Designing a minibinder against shikimate kinase

A tryptophan, next to an arginine on a surface helix, is the landmark of this site on a gammaproteobacterial shikimate kinase. The binder is a 66-residue miniprotein. Nothing here is measured in the lab: structures and outcomes alike are computed.

Target sequence: MNTLDATRSTKTAAITLIGMAGAGKSTIGVLLAKRLVKRFVDTDLVIQETEQRSLQDILNRDGYLELRAVEARVLQCVDPAGAVVATGGSAVYSVTAMAHLSSATKVVYLKVPLAEVIRRIGDYSGRGIAKPPEQSLEDTFKERQRKYERWADLTVDATRPVETVVNEICTWLKQQTRP

Starting binder: QFLKFDFKKFTEKQLAKIMRGIVDDVESEENISLIRQLLAQGFDKETFKSVAPDLTDEEVDKILAQ

Predicted structure:
């Protein structure tokens, strides 16, 4: 090997961030993309740009299943190569979208306990949470946690300071590229 | 409507995750479409069990009934 292995640096895995609303996917994602010299893609923003509507407007007018379907279609059109991709909280409901992302990225679950999710998102009206109106946030959390854990290649405690979380992910990624 | 699925792109670990995701919601429109694509590609009971050995016979039978 030479003094600097540029092939290893350029082959540092692309990342997909999953987790509940309020887990810090966009904040951690931007910092990871900067640290790893990768593109940053926020799929909630891609959805809103594509649909020319907010996530909450889609939810209010078309319902949560349509919002999930729109998300799944948008995710499948994202090129995850060379990117840090921050997904919406309901991305894990689509097996095909997750398969698409996971084929080209390492999936990192930013784990936050329910009590912390509630504290961080507070009044969640207007946040475009794609769940049945009658389903409690607690039941949504339990359902999603199982899915996040299934898809994750790494689960991190996202209650910690942002820089600590970013450092752990970067350290883990370097370990994935070493024989 | 749904992306065509090419199972050959995925590792065994990834296929196991995909199959578990299908089983968790076999009645969803997306997962029914995915099941039918796999069947059209020649997946049978032995193939599903080989790809996802943690699936029970009952779970595989639910997939095949779609």
């Amino acid at each position: 090997m030479n003094t600097l292995d540029a092939t290893r640096s350029t082959k540092t895995a692309a990342i997909t961030l999953i987790g509940m609303a309020g887990a810090g996917k966009s904040t951690i994602g931007v910092l990871l993309a900067k640290r790893l010299v990768k593109r940053f893609v926020d799929t909630d923003l891609v959805i809103q740009e594509t649909e020319q509507r907010s996530l909450q407007d889609i939810l209010n007018r078309d319902g949560y299943l349509e919002l999930r379907a729109v998300e799944a279609r948008v995710l499948q059109c994202v090129d995850p190569a060379g990117a840090v991709v921050a997904t919406g909280g309901s991305a894990v409901y689509s097996v095909t979208a997750m398969a698409h992302l996971s084929s080209a990225t390492k999936v990192v679950y930013l784990k936050v306990p329910l009590a912390e999710v509630i504290r961080r998102i507070g009044d969640y009206s207007g946040r475009g949470i794609a769940k049945p109106p009658e389903q409690s946030l607690e039941d949504t959390f339990k359902e999603r946690q199982r899915k996040y854990e299934r898809w994750a290649d790494l689960t991190v405690d996202a209650t910690r300071p942002v820089e600590t979380v970013v450092n752990e992910i970067c350290t883990w990624l370097k370990q994935q590229t070493r024989p | 409507q749904f992306l065509k699925f090419d199972f050959k792109k995925f590792t065994e670990k990834q296929l196991a995750k995909i199959m578990r995701g299908i089983v968790d919601d076999v009645e969803s429109e997306e997962n029914i479409s995915l099941i039918r694509q796999l069947l059209a590609q020649g997946f049978d009971k032995e193939t599903f069990k080989s790809v996802a050995p943690d699936l029970t016979d009952e779970e595989v039978d639910k997939i095949l009934a779609q």

Initially, the binder's first helix lies against the target's Arg150, Trp151, Val95 and Ala99. Its second helix meets target residues Ser94 to Thr96, while its N-terminal loop reaches the target's Gln76, Ala99 and Ser103. Each variant is compared with the parent, the best design so far. Mutated residues belong to the binder, and their contact partners to the target.

1. Lys17Met and Glu30Asn come together. Lys17 rests on Trp151, hydrogen-bonds to its backbone and pairs with Asp153; Glu30 hydrogen-bonds to the Ser94–Thr96 stretch. Predicted affinity increases, and this becomes the parent. Met17 lies against Arg150 and Trp151, Asn30 only grazes Gln76 and Thr96, and the binder's Leu3 and Phe5 gain contacts. Nonpolar packing may offset the lost polar bonds, but neither mutation can be credited alone.

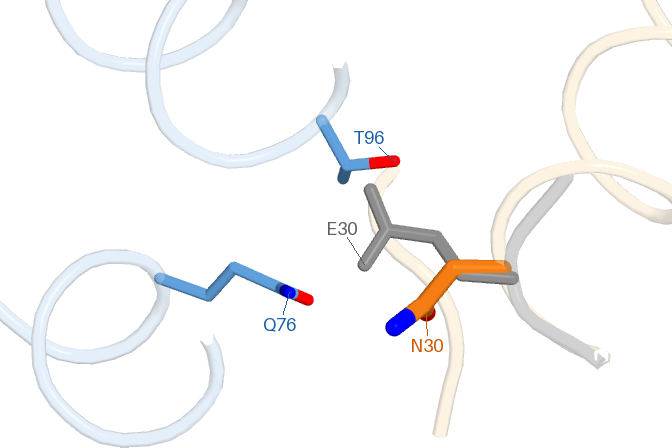
Glu30Asn near target Gln76 and Thr96, overlaid on the new pose, with the old side chain gray, the new one orange and target residues blue. Each close-up shows one of several predicted models, with close polar atoms joined by dashes; only those that persist from model to model count as bonds in the text.

2. Asn30Glu restores the acid where asparagine brushes Gln76 and Thr96. In the model, this binder performs like the parent, which stays. The pose shifts: Glu30 finds Arg68 and Tyr93, while the binder's Leu3 leaves Gln76 and His100. Gains and losses apparently cancel.

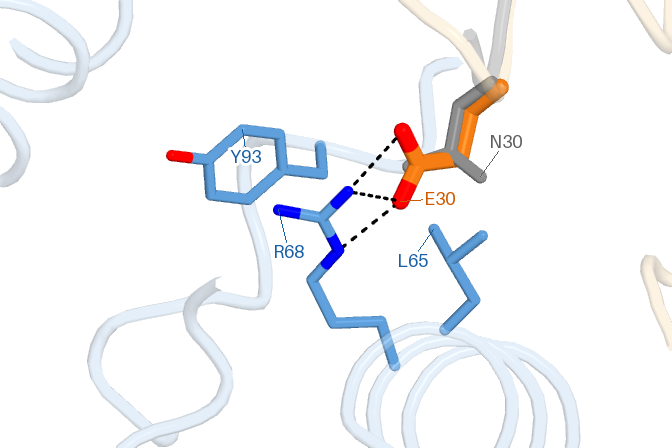
Asn30Glu with target Leu65, Arg68 and Tyr93, overlaid on the new pose.

3. Arg20Glu reverses a first-helix charge that sits close to the positive Arg150. The mutation is predicted to favor binding and is carried forward. Glu20 forms a salt bridge with Arg150, so the likely explanation is repulsion turned into attraction.

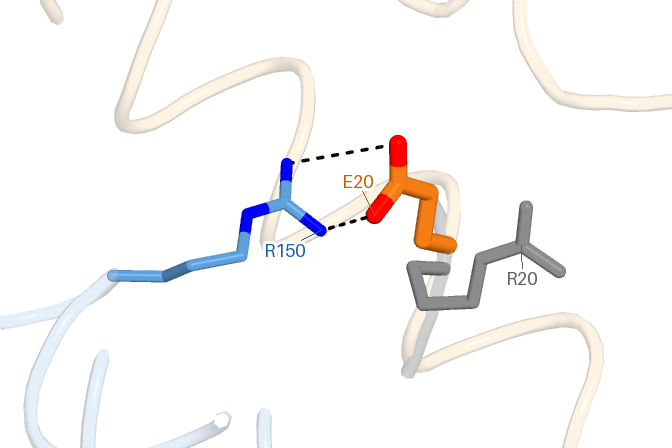
Arg20Glu beside target Arg150.

4. Leu34Ser replaces a second-helix leucine that leans on Thr96. The variant is expected to bind far less tightly than the parent. No reliable pose emerges; serine is probably too small and polar to cover this patch.

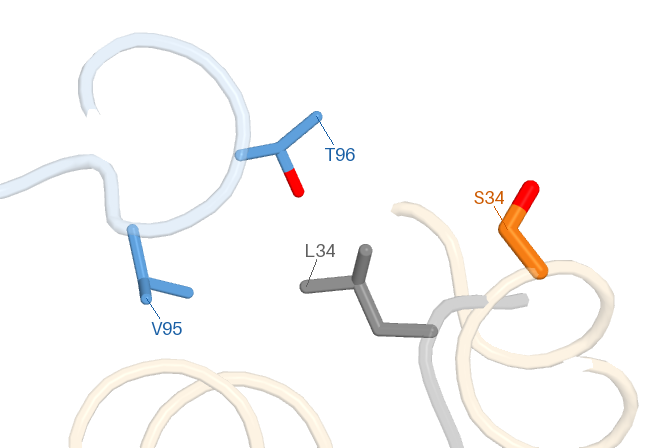
Leu34Ser on the parent's pose, with target Val95 and Thr96.

5. Leu34Lys puts a long, charged side chain at that same Thr96 contact. Modeling suggests a large loss of affinity, again without a dependable pose. Length evidently does not substitute for leucine's branched, nonpolar shape, which may also support the binder's own fold.

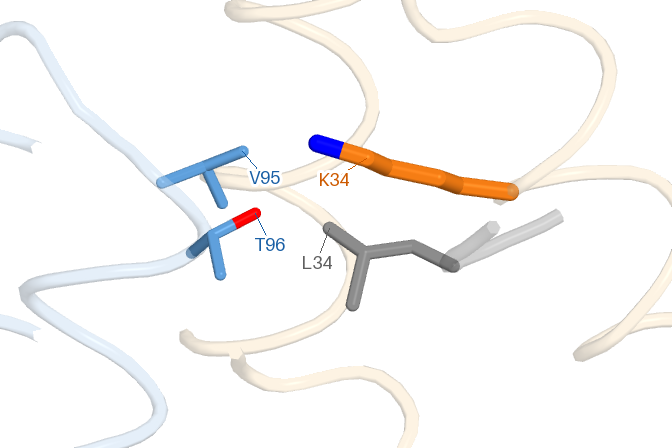
Leu34Lys on the parent's pose, with target Val95 and Thr96.

6. Leu3Lys changes the loop residue nestled against Gln76 and His100. The variant is predicted to show weaker binding than the parent. Lys3 keeps His100 but lets go of Gln76, perhaps because a slender, charged chain fills the space less well.

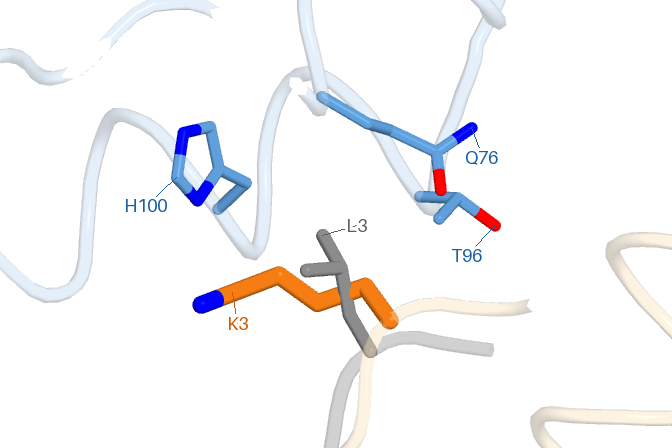
Leu3Lys with target Gln76, Thr96 and His100.

7. Asn31Trp and Leu34Asn alter the second helix, where Asn31 skims Val95 and Thr96 and Leu34 contacts Thr96. Predicted affinity falls sharply, and the binder cannot be placed with confidence. Losing leucine could suffice, given the earlier variants, so the tryptophan's effect is unknown.

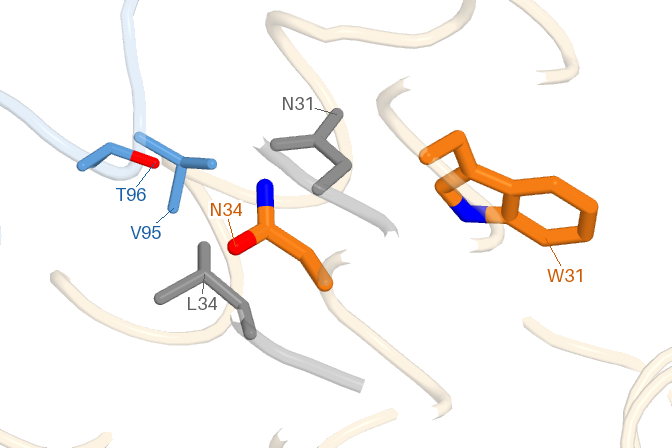
Asn31Trp and Leu34Asn on the parent's pose, with target Val95 and Thr96.

8. Asn30Glu returns, now alongside Glu20, with Asn30 still just brushing Gln76 and Thr96. This binder is predicted to outperform the parent and replaces it. Glu30 hydrogen-bonds to Ser94, Thr96 and the backbone of Val95 and Thr96, a good setting for a carboxylate at the start of a helix. The binder's Leu3 backbone gains a hydrogen bond to Gln76 and its Gln14 bonds to Ser102, though its Leu34 leaves Thr96. Since this mutation was neutral before, Glu20 may steady the pose that makes these bonds possible.

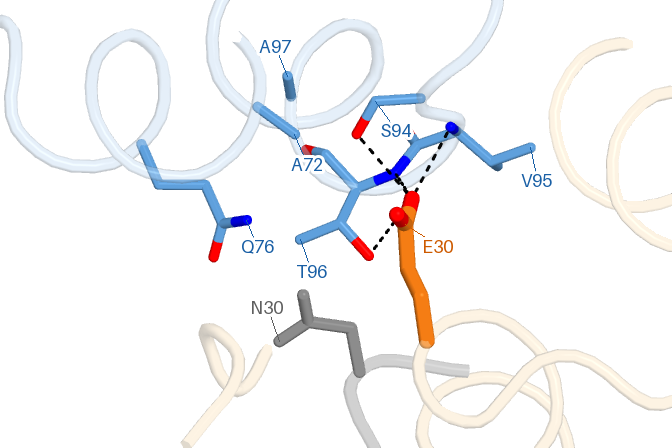
Asn30Glu with target Ala72, Gln76, Ser94, Val95, Thr96 and Ala97.

9. Leu3Tyr enlarges the residue that fits against Gln76 and His100 and bonds to Gln76 through its backbone. The model has it strongly disfavoring binding. Tyr3 finds no stable partner, the pose shifts, and the binder's Phe5 and Phe10 both lose contacts. The ring seems a poor fit for leucine's space, dislodging the loop.

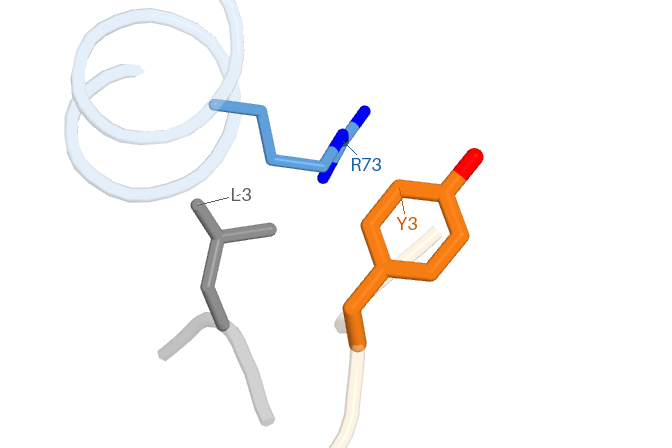
Leu3Tyr with target Arg73, overlaid on the new pose.

10. Ile22Trp adds bulk at a first-helix position that scarcely reaches Val95. The variant is expected to bind much less tightly, and it yields no trustworthy pose. So light a contact explains little; tryptophan may crowd the interface or the binder's core.

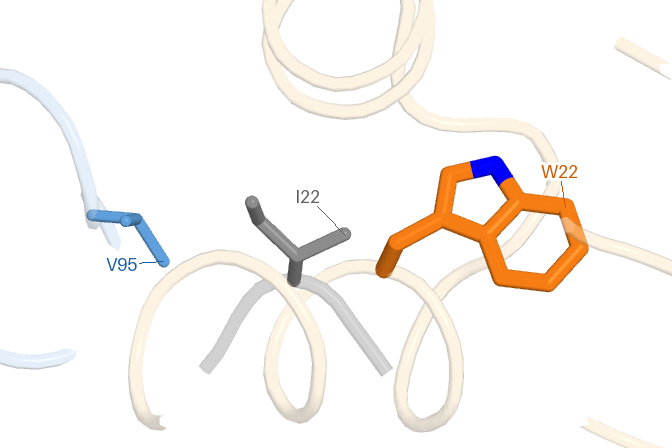
Ile22Trp near target Val95.

11. Phe5Leu and Ile18Gly shrink residues that cover Thr96, Ala99 and His100, and Val95 and Ala99, respectively. Modeling suggests that affinity drops steeply, with no convincing pose. Both remove nonpolar surface, and glycine can destabilize a helix, but their effects cannot be separated.

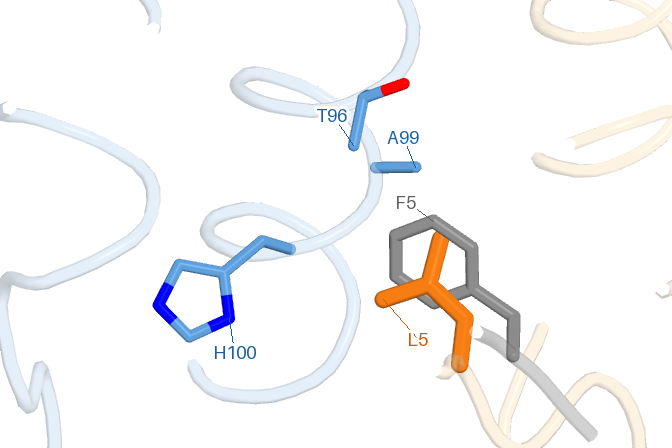
Phe5Leu with target Thr96, Ala99 and His100.

12. Glu30Tyr exchanges the acid bonded to Ser94, Val95 and Thr96 for an aromatic ring. Binding is expected to be weaker than the parent's. Tyr30 lies against Arg73 and Gln76 instead, packing that apparently fails to repay the lost hydrogen bonds.

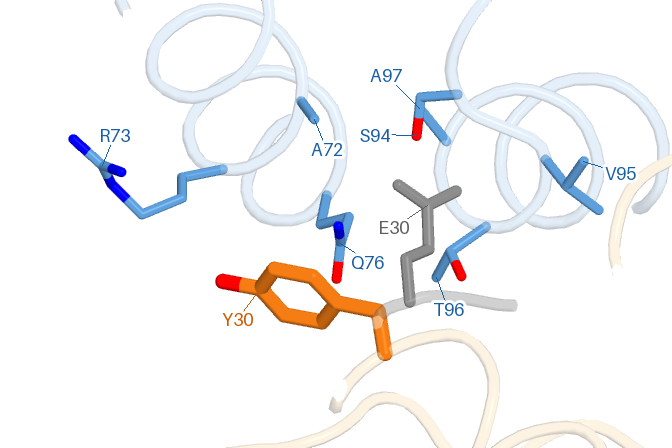
Glu30Tyr with target Ala72, Arg73, Gln76, Ser94, Val95, Thr96 and Ala97.

13. Glu20Asp shortens the acid that rests on and pairs with Arg150. Predicted affinity decreases. Asp20 keeps both interactions, but the binder's Asp24 loses its own salt bridge to Arg150. Glutamate's extra reach may let the two acids share the arginine.

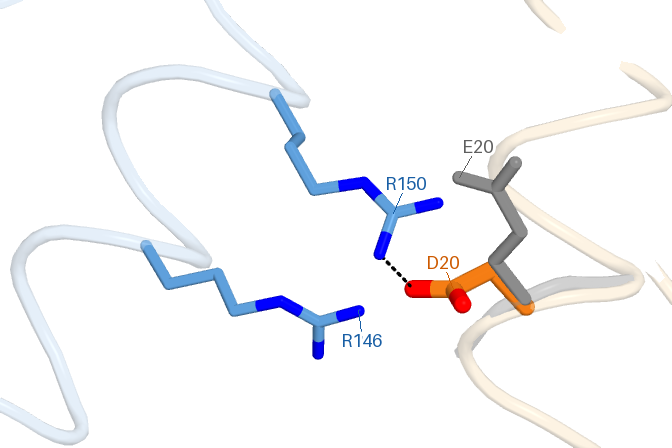
Glu20Asp with target Arg146 and Arg150.

14. Phe10Leu trims the loop side chain spanning Ala99 and Ser103. This binder is predicted to fall far short of the parent. Leu10 retains Ser103 but misses Ala99, suggesting that this shallow surface needs the broad ring.

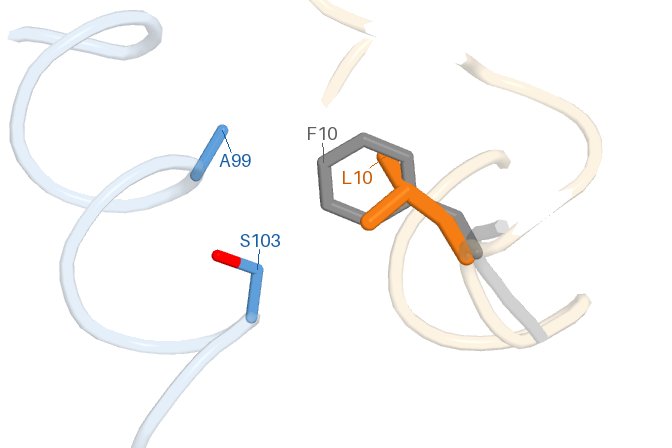
Phe10Leu with target Ala99 and Ser103.

15. Phe2His introduces a more polar ring at a position only glancing Gln76. The mutation is computed to disfavor binding. His2 makes no lasting contact, and the backbone hydrogen bond from the binder's Leu3 to Gln76 disappears, among other changes. Phenylalanine may help position the loop, though its own contact is too slight to explain the result.

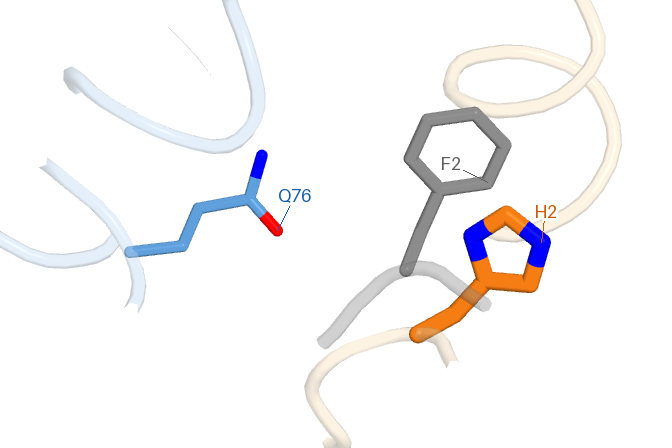
Phe2His near target Gln76.

The best design is variant 8, which differs from the start by Lys17Met and Arg20Glu, with Glu30 restored. Its modeled interface is confident, and it is predicted to bind far better than the starting binder.

Final binder: QFLKFDFKKFTEKQLAMIMEGIVDDVESEENISLIRQLLAQGFDKETFKSVAPDLTDEEVDKILAQ

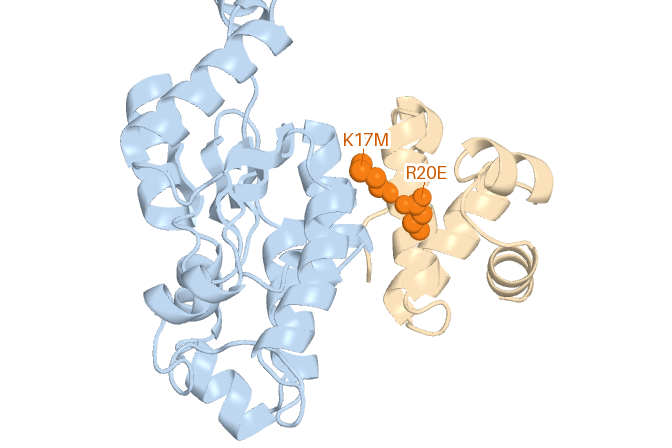
The final complex, with the target pale blue, the binder pale orange and side chains that differ from the start as orange spheres.

The predictions favor a nonpolar center flanked by acids. On the binder, Phe5, Phe10, Ile18 and Leu34 cover the target's Val95-to-Ser103 face, and Leu3 fits against its Gln76 and His100. Position 10 prefers an aromatic ring, and positions 3 and 34 prefer leucine; the evidence for Phe5 and Ile18 is joint.

The target's Arg150 calls for glutamate at binder position 20, supported by Asp24, which also pairs with the target's Lys147. The binder's Glu30 suits the start of the target helix at Ser94–Thr96, at least with Glu20 present. Binder residues Met17, against Trp151, and Gln14, bonded to Ser102, complete the interface, though neither is tested alone.

The models argue against arginine or the shorter aspartate at binder position 20, polar residues at 34, lysine or tyrosine at 3, tyrosine at 30, tryptophan at 22 and histidine at 2.